Substitutions in an antibody Fv designed against a Microvirus nonstructural protein

Target, a Microvirus nonstructural protein or one domain of it: MNIKVYAIRDICTGYMTPTFEINDAVAIRNFEHAVTSVDSVLRSHASDFDLFRIGQYDSDTGRMMPVEMPILLRSGKDVLLDA

Starting Fv: VH: DVQLQESGPSLVKPSQTLSLTCSVTGDLFRVNAWSWIRKFPGNRLEYMGYVENEDNNDYNPSLKSRISITRDTSKNQYYLDLNSVTTEDTATYYCANVTGLYWGQGTLVTVSA VL: DIVLTQSPATLSVTPGNSVSLSCRASQSLIVALHWYQQKSHESPRLLIKFIKTRDSGIPSRFSGSGSGTDFTLSINSVETEDFGMYFCQQSYDDIWTFGGGTKLEIK

In silico complex, binder last:
Amino acid sequence: MNIKVYAIRDICTGYMTPTFEINDAVAIRNFEHAVTSVDSVLRSHASDFDLFRIGQYDSDTGRMMPVEMPILLRSGKDVLLDA
Amino acid sequence: DVQLQESGPSLVKPSQTLSLTCSVTGDLFRVNAWSWIRKFPGNRLEYMGYVENEDNNDYNPSLKSRISITRDTSKNQYYLDLNSVTTEDTATYYCANVTGLYWGQGTLVTVSA
Amino acid sequence: DIVLTQSPATLSVTPGNSVSLSCRASQSLIVALHWYQQKSHESPRLLIKFIKTRDSGIPSRFSGSGSGTDFTLSINSVETEDFGMYFCQQSYDDIWTFGGGTKLEIK
């Protein structure tokens, strides 16, 4: 089973700890929720954070397969402007 | 910015292989995964598949037996091969990145005897 | 496959009036619904991503709304350059699907 690997990039500190989600839609929803949460540092500094897909994980073989370069999926700036 | 340009034959005979090239120029740090889309007469769009790297590609199930999408990163070129074409494969073919932000101008391919 | 059903197939409007275009999905897309414009002899142009986010450079008269399976593209005060085809697209799956399109034409 292919599981996708995601990370939020903070322009100040780099990529945060990666997460695993079944697809981009779920990862994006979770990112949008985090950026719009009233108690989150992601909300107060939303323009500092972007969501990237960084690879895949094959749960049948245990292999990690990184993308050549992180793929920008969603900008925290755009999420904040929509809210 | 990133620019995509499709190239290849505009006329292909039935039963032959349709082969197209997507050439990519510009700020390549922003784009690293590529797809092919076609638009049939009558304005129907069909996503054909994508390639991200050698080990990560996938194809529309309706085309899976006869499609191949490959790349040559040294040339910044991406390729579509569609085998055993019929007149129903007549369409305008586009390359695009996997986020849908960048599209080529499209190339019309006609399949006829 | 995820089916996207667009309605109406054709929408006639006098410039200056407002319109809404519908897209309905056969399953929940969460946030993965996008809108494209395509004019004659041009490539598709991304208008709205993730239901409601305008892409860079898209005029504010375009807006998206909806959730789950029911989505709407709205165009306030249609301008003559807006006539053409409009497609919705899902990226919930790695293999996209598109709606059948809505043709926006001058009344």
């Amino acid at each position: 089973m292919n599981i996708k690997v995601y990370a939020i990039r903070d322009i100040c500190t780099g990529y945060m700890t990666p997460t695993f989600e079944i697809n981009d839609a779920v990862a994006i929803r979770n990112f949008e929720h985090a950026v719009t949460s009233v108690d989150s540092v992601l909300r107060s500094h939303a323009s500092d954070f972007d969501l990237f897909r960084i690879g895949q994980y094959d749960s049948d073989t245990g292999r990690m397969m990184p993308v050549e370069m992180p793929i920008l999926l969603r900008s925290g700036k755009d999420v904040l402007l929509d809210a | 910015d990133v620019q995509l340009q499709e190239s290849g034959p505009s006329l292909v005979k039935p039963s032959q292989t349709l082969s197209l090239t997507c050439s990519v120029t510009g700020d390549l740090f922003r784009v690293n995964a590529w797809s092919w889309i076609r638009k049939f007469p009558g304005n129907r769009l069909e996503y054909m598949g994508y390639v991200e790297n050698e080990d990560n590609n996938d194809y529309n199930p309706s085309l899976k037996s006869r499609i191949s999408i490959t790349r040559d990163t040294s040339k910044n070129q991406y390729y579509l091969d569609l085998n055993s074409v019929t007149t129903e494969d007549t369409a305008t073919y586009y390359c695009a990145n996997v986020t849908g932000l960048y599209w080529g101008q499209g190339t019309l391919v006609t399949v006829s005897a | 496959d995820i089916v996207l059903t667009q309605s109406p197939a054709t929408l006639s409007v006098t410039p200056g009036n407002s319109v809404s275009l519908s897209c309905r999905a056969s399953q929940s897309l969460i946030v993965a619904l996008h809108w494209y414009q395509q004019k004659s002899h041009e490539s598709p142009r991304l208008l709205i991503k993730f239901i409601k986010t305008r892409d860079s450079g898209i005029p504010s008269r375009f807006s998206g709304s909806g959730s789950g399976t029911d989505f709407t593209l709205s165009i306030n005060s249609v301008e003559t350059e807006d006539f053409g085809m409009y497609f919705c697209q899902q990226s919930y799956d790695d293999i996209w699907t598109f709606g059948g399109g809505t043709k926006l034409e001058i009344k």

The site spanned the target's helical residues Ala25, Ile28, Arg29, Asp78 and Asp82, strand residues including Lys4, Arg53 and Gln56, and the stretch from Met65 to Arg74. The heavy chain lay mainly along Pro66 to Ile71, and the light chain mainly against the helices. Numbering is sequential along each chain, and Fv residues are labelled heavy or light. All structures and effects described here are predictions from a structural model and have not been verified by experiment.

Heavy N56L raised predicted affinity and became the incumbent, the best design so far. In CDR-H2, the asparagine had hydrogen-bonded to target Gln56, whereas leucine packed against Gln56, Met65 and Val67. Covering this largely nonpolar patch was probably worth more than the hydrogen bond.

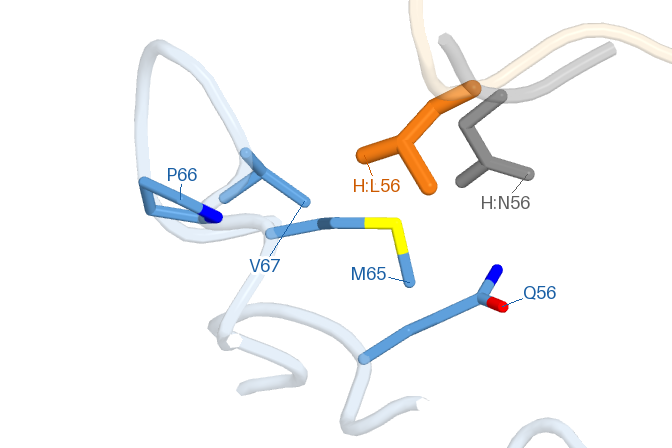
Heavy N56L with target Gln56, Met65, Pro66 and Val67, showing the old side chain in gray, the new one in orange and target residues in blue. The close-ups each come from a single predicted structure, whose polar contacts are dashed; the description keeps to bonds found in a majority of the models.

Heavy T99N was predicted to be harmless but no better, and was not retained. The CDR-H3 threonine had only grazed target Ile71 and Leu72. Asparagine formed a hydrogen bond to the Leu72 backbone, which may merely have repaid the cost of shedding water from the amide.

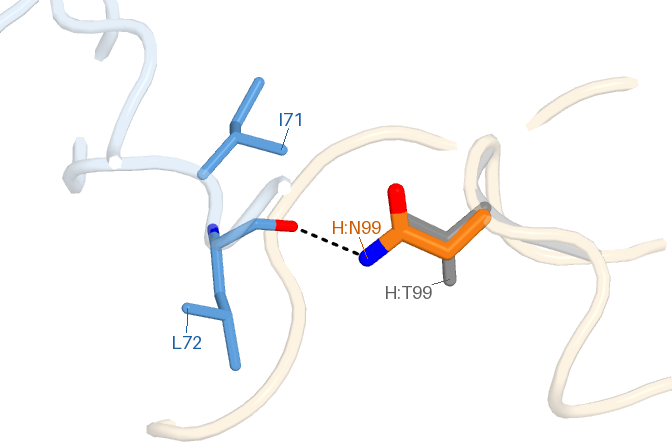
Heavy T99N with target Ile71 and Leu72.

With light D94Y, predicted affinity fell. The CDR-L3 aspartate had formed a salt bridge with target Lys4. Tyrosine packed against Lys4, Asp24 and Arg53 and hydrogen-bonded to Asp24 and Arg53, but this broader contact apparently could not replace the charge pairing.

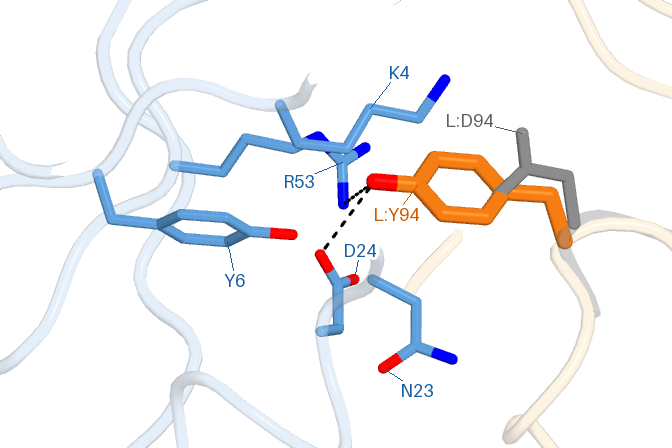
Light D94Y with target Lys4, Asp24 and Arg53.

Heavy E52K was predicted to be very harmful. The CDR-H2 glutamate had rested against target Val67 and, in the starting design, paired with Arg53. The lysine variant could not be placed on the target with confidence, so its contacts were unknown, although repulsion from Arg53 was a plausible cause.

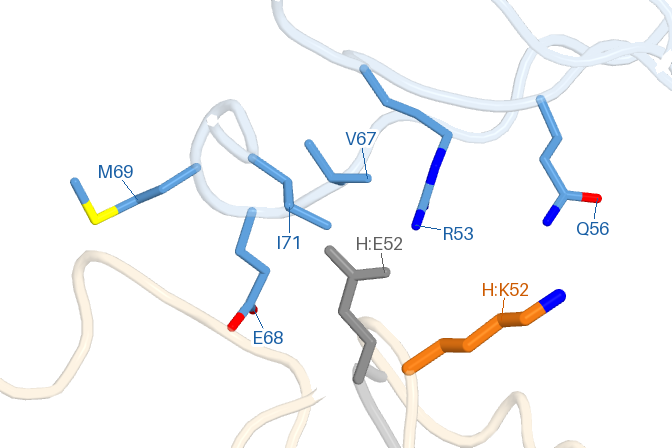
Heavy E52K laid onto the earlier design's pose, with target Arg53, Val67, Glu68 and Ile71.

Heavy L56I left predicted affinity essentially unchanged, and leucine stayed. Both isomers packed against target Gln56, Met65 and Val67, suggesting that nonpolar bulk mattered here more than the position of the branch.

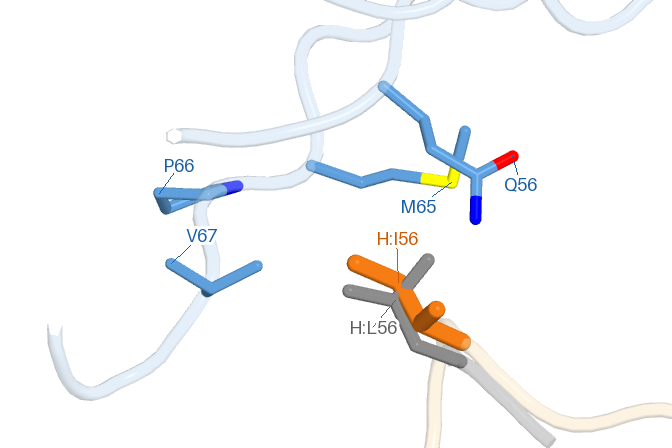
Heavy L56I with target Gln56, Met65, Pro66 and Val67.

Heavy F29Y was predicted to be neutral and was not carried forward. In the incumbent, this CDR-H1 phenylalanine made only marginal contact with target Met69. Tyrosine packed more fully against the methionine, without evident benefit.

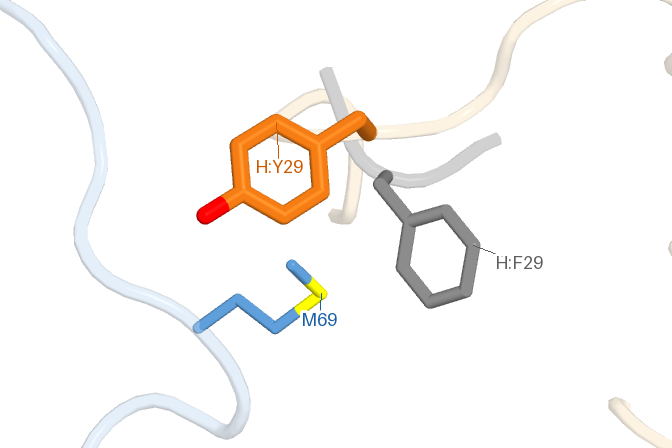
Heavy F29Y with target Met69.

Light V31Y lowered predicted affinity. The CDR-L1 valine had packed against target Ile28, and tyrosine extended that contact along the helix to Arg29 and Glu32. The added contacts did not explain the loss, although the ring may have been too bulky to sit comfortably.

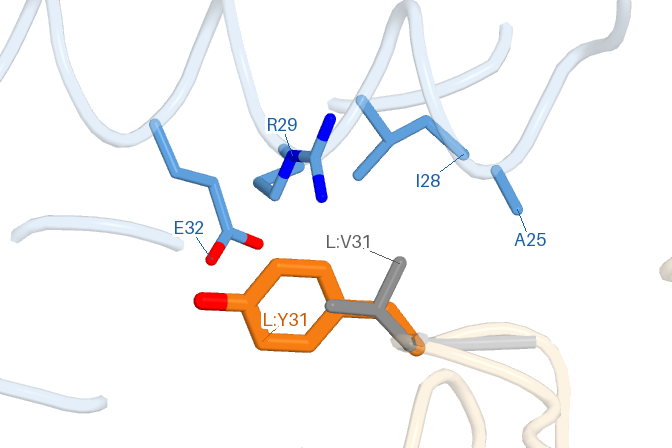
Light V31Y with target Ile28, Arg29 and Glu32.

The heavy N53V variant also fell in predicted affinity. In CDR-H2, the asparagine had hydrogen-bonded to the backbone of target Pro66. Valine, which has no polar side-chain group, only brushed Pro66 and Glu68, and heavy Leu56 lost its contact with Val67. The hydrogen bond may therefore have helped to seat the loop.

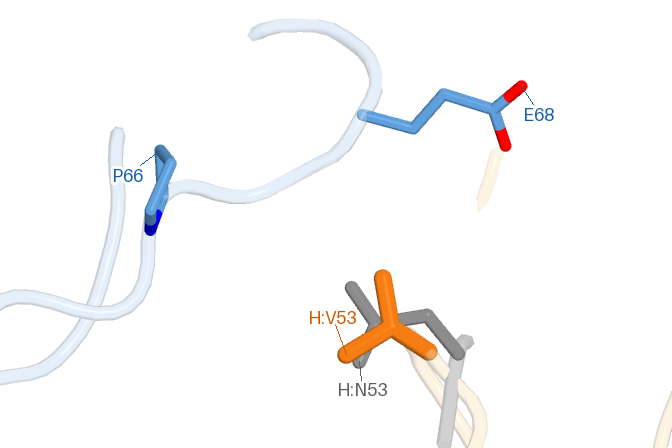
Heavy N53V with target Pro66 and Glu68.

Heavy N53S was predicted to be helpful and joined N56L in the incumbent. Serine preserved the bond to the target's Pro66 backbone and added packing against Val67 and Glu68. Heavy Glu52 gained a backbone-to-backbone hydrogen bond with Glu68, and both it and heavy Val98 gained contact with target Ile71. The shorter polar side chain probably let the loop settle closer.

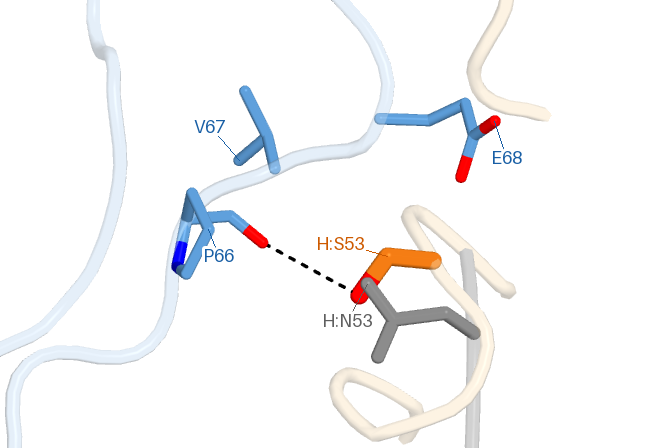
Heavy N53S with target Pro66, Val67 and Glu68.

Heavy V98Y made little difference to predicted affinity and was set aside. In CDR-H3, tyrosine exchanged the valine's contact with target Ile71 for hydrogen bonds to Asp24 and Arg53 and packing against Arg53. That arginine switched its salt bridge from heavy Glu52 to light Asp94, which also came close to the like-charged Asp24. Heavy Glu52 bonded differently to the Glu68 backbone, and heavy Ser53 lost its bond to Pro66. Gains and losses appeared to cancel.

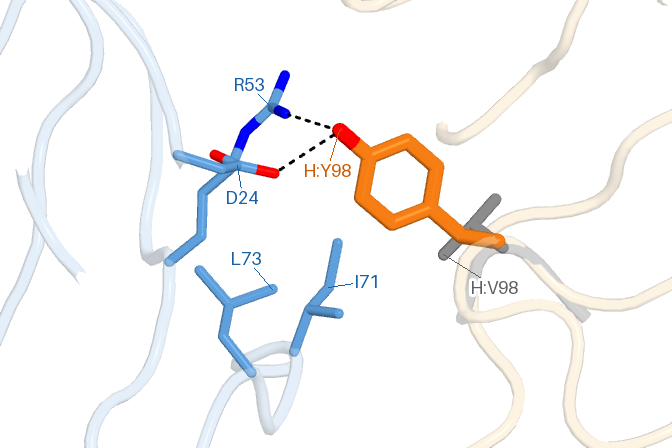
Heavy V98Y with target Asp24, Arg53 and Ile71.

When light V31Y was repeated with heavy Ser53 in place, predicted affinity fell sharply. Tyrosine now packed against target Arg29 instead of Ile28. Light Ile30 lost contact with Ala25, heavy Asn32 with Met69, and heavy Glu52 with Ile71. Losses on both chains suggested that the ring had displaced the Fv as a whole.

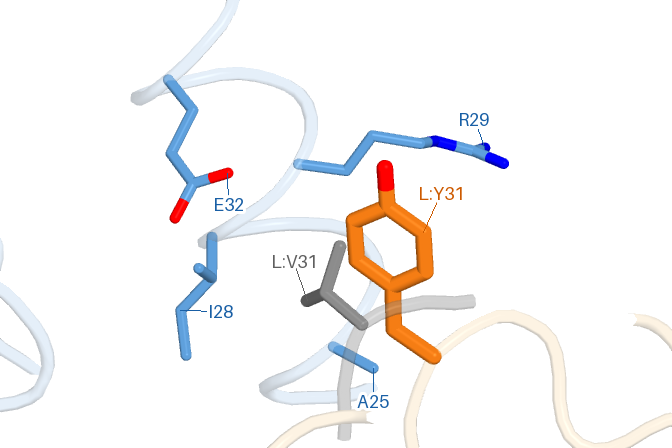
Light V31Y with target Ala25, Ile28, Arg29 and Glu32.

Heavy S53I was predicted to be strongly harmful. Isoleucine kept the serine's contact with target Glu68 but neither the Pro66 hydrogen bond nor the Val67 packing. Heavy Glu52 lost its backbone bond with Glu68 and its contact with Ile71, while heavy Leu56 left Val67. As with valine, a branched nonpolar side chain seemed to unseat the loop.

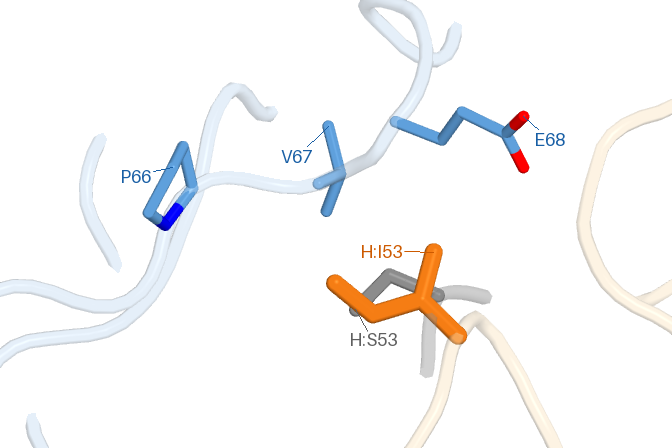
Heavy S53I with target Pro66, Val67 and Glu68.

Predicted affinity rose with heavy E52L, which entered the incumbent. Leucine gave up the glutamate's salt bridge with target Arg53 and its contact with Ile71, but kept the Val67 packing and the backbone bond with Glu68. Light Asp94 paired with Arg53 instead, despite approaching Asp24, and light Phe50 gained contact with Leu73. A neutral side chain was probably easier to bury beside Val67 than either glutamate or lysine.

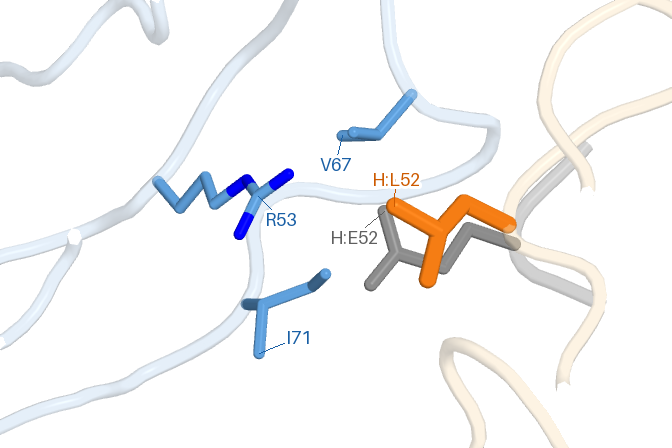
Heavy E52L with target Arg53, Val67 and Ile71.

Light T53V was predicted to be harmful. The CDR-L2 threonine had hydrogen-bonded to target Arg74 and Asp82 and packed against Asp78. Valine merely packed against Asp82, and light Lys52 lost its own contact with that aspartate. Because valine resembles threonine in shape, the missing hydroxyl was the likely cause.

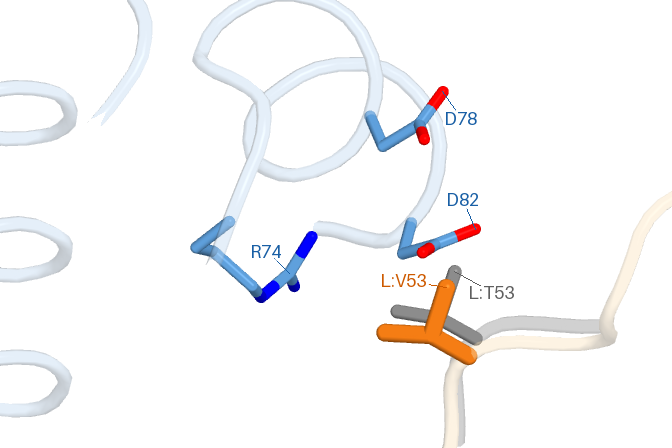
Light T53V with target Arg74, Asp78 and Asp82.

Light F50W increased predicted affinity and was retained. The CDR-L2 phenylalanine had packed against target Ile28, Leu73 and Arg74. Tryptophan kept the Ile28 and Arg74 contacts and hydrogen-bonded to the Leu73 backbone, while light Ala32 gained contact with Ala25. The indole probably suited this position because it combines an aromatic face with a hydrogen-bond donor.

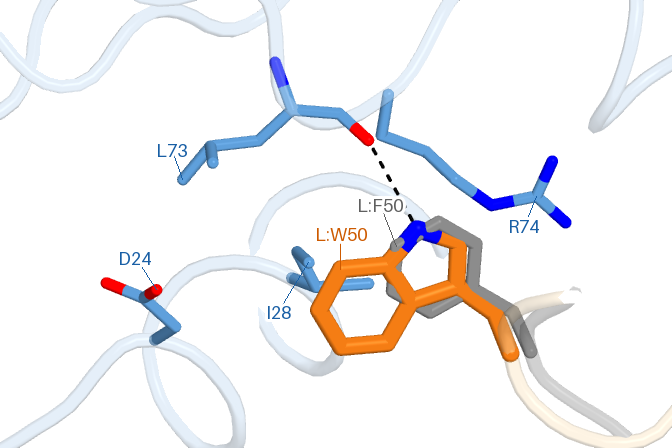
Light F50W with target Ile28, Leu73 and Arg74.

Heavy N32V caused a large fall in predicted affinity. The CDR-H1 asparagine had packed against target Glu68 and Met69, whereas valine contacted Met69 and Ile71. Light Ala32 lost contact with Ala25, and light Asp94 moved away from both its partner Arg53 and the like-charged Asp24. These distant changes suggested a shifted pose, though the local contacts did not explain so large an effect.

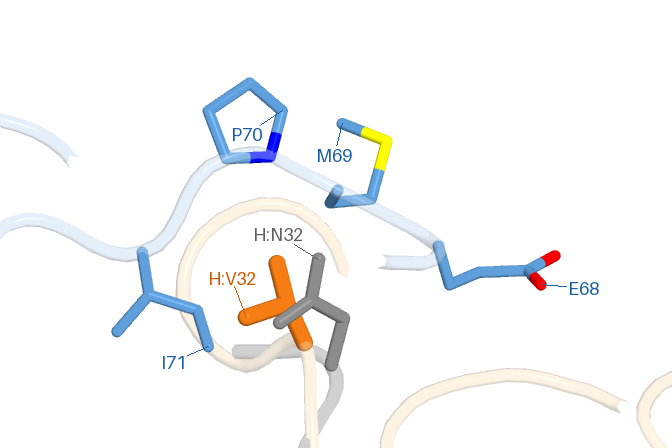
Heavy N32V with target Glu68, Met69 and Ile71.

The best design overall carried heavy E52L/N53S/N56L and light F50W. Its predicted affinity was far higher than that of the starting Fv, and its interface was modelled with confidence.

Final Fv: VH: DVQLQESGPSLVKPSQTLSLTCSVTGDLFRVNAWSWIRKFPGNRLEYMGYVLSEDLNDYNPSLKSRISITRDTSKNQYYLDLNSVTTEDTATYYCANVTGLYWGQGTLVTVSA VL: DIVLTQSPATLSVTPGNSVSLSCRASQSLIVALHWYQQKSHESPRLLIKWIKTRDSGIPSRFSGSGSGTDFTLSINSVETEDFGMYFCQQSYDDIWTFGGGTKLEIK

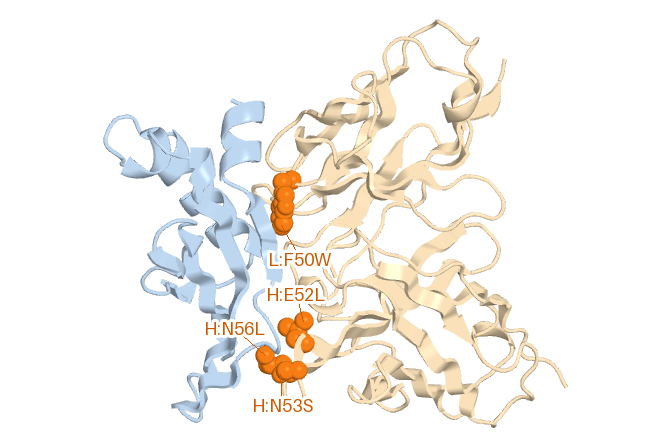
The final complex, with the target in pale blue, the Fv in pale orange and side chains that differ from the start as orange spheres.

Along target Met65 to Glu68, the predictions favored aliphatic side chains, leucine at heavy 52 and leucine or isoleucine at heavy 56, flanking a small polar serine at heavy 53 that bonded to the Pro66 backbone. Beside target Ile28, they favored a compact valine at light 31 and a tryptophan at light 50 that reached the Leu73 backbone. They also favored keeping the hydroxyl of light Thr53 near Arg74 and Asp82, the charge of light Asp94 near Lys4 and Arg53, and heavy Asn32 beside Met69. Heavy Asp55 and heavy Arg71 formed salt bridges with target Arg63 and Glu68, respectively, but were not varied.

The predictions disfavored lysine at heavy 52, branched nonpolar residues at heavy 53, valine at heavy 32 or light 53, and tyrosine at light 31 or 94. New contacts from heavy 29, 98 and 99 brought no clear gain. Overall, the modelled target preferred a close-seated Fv with well-placed polar groups over one that simply touched more of its surface.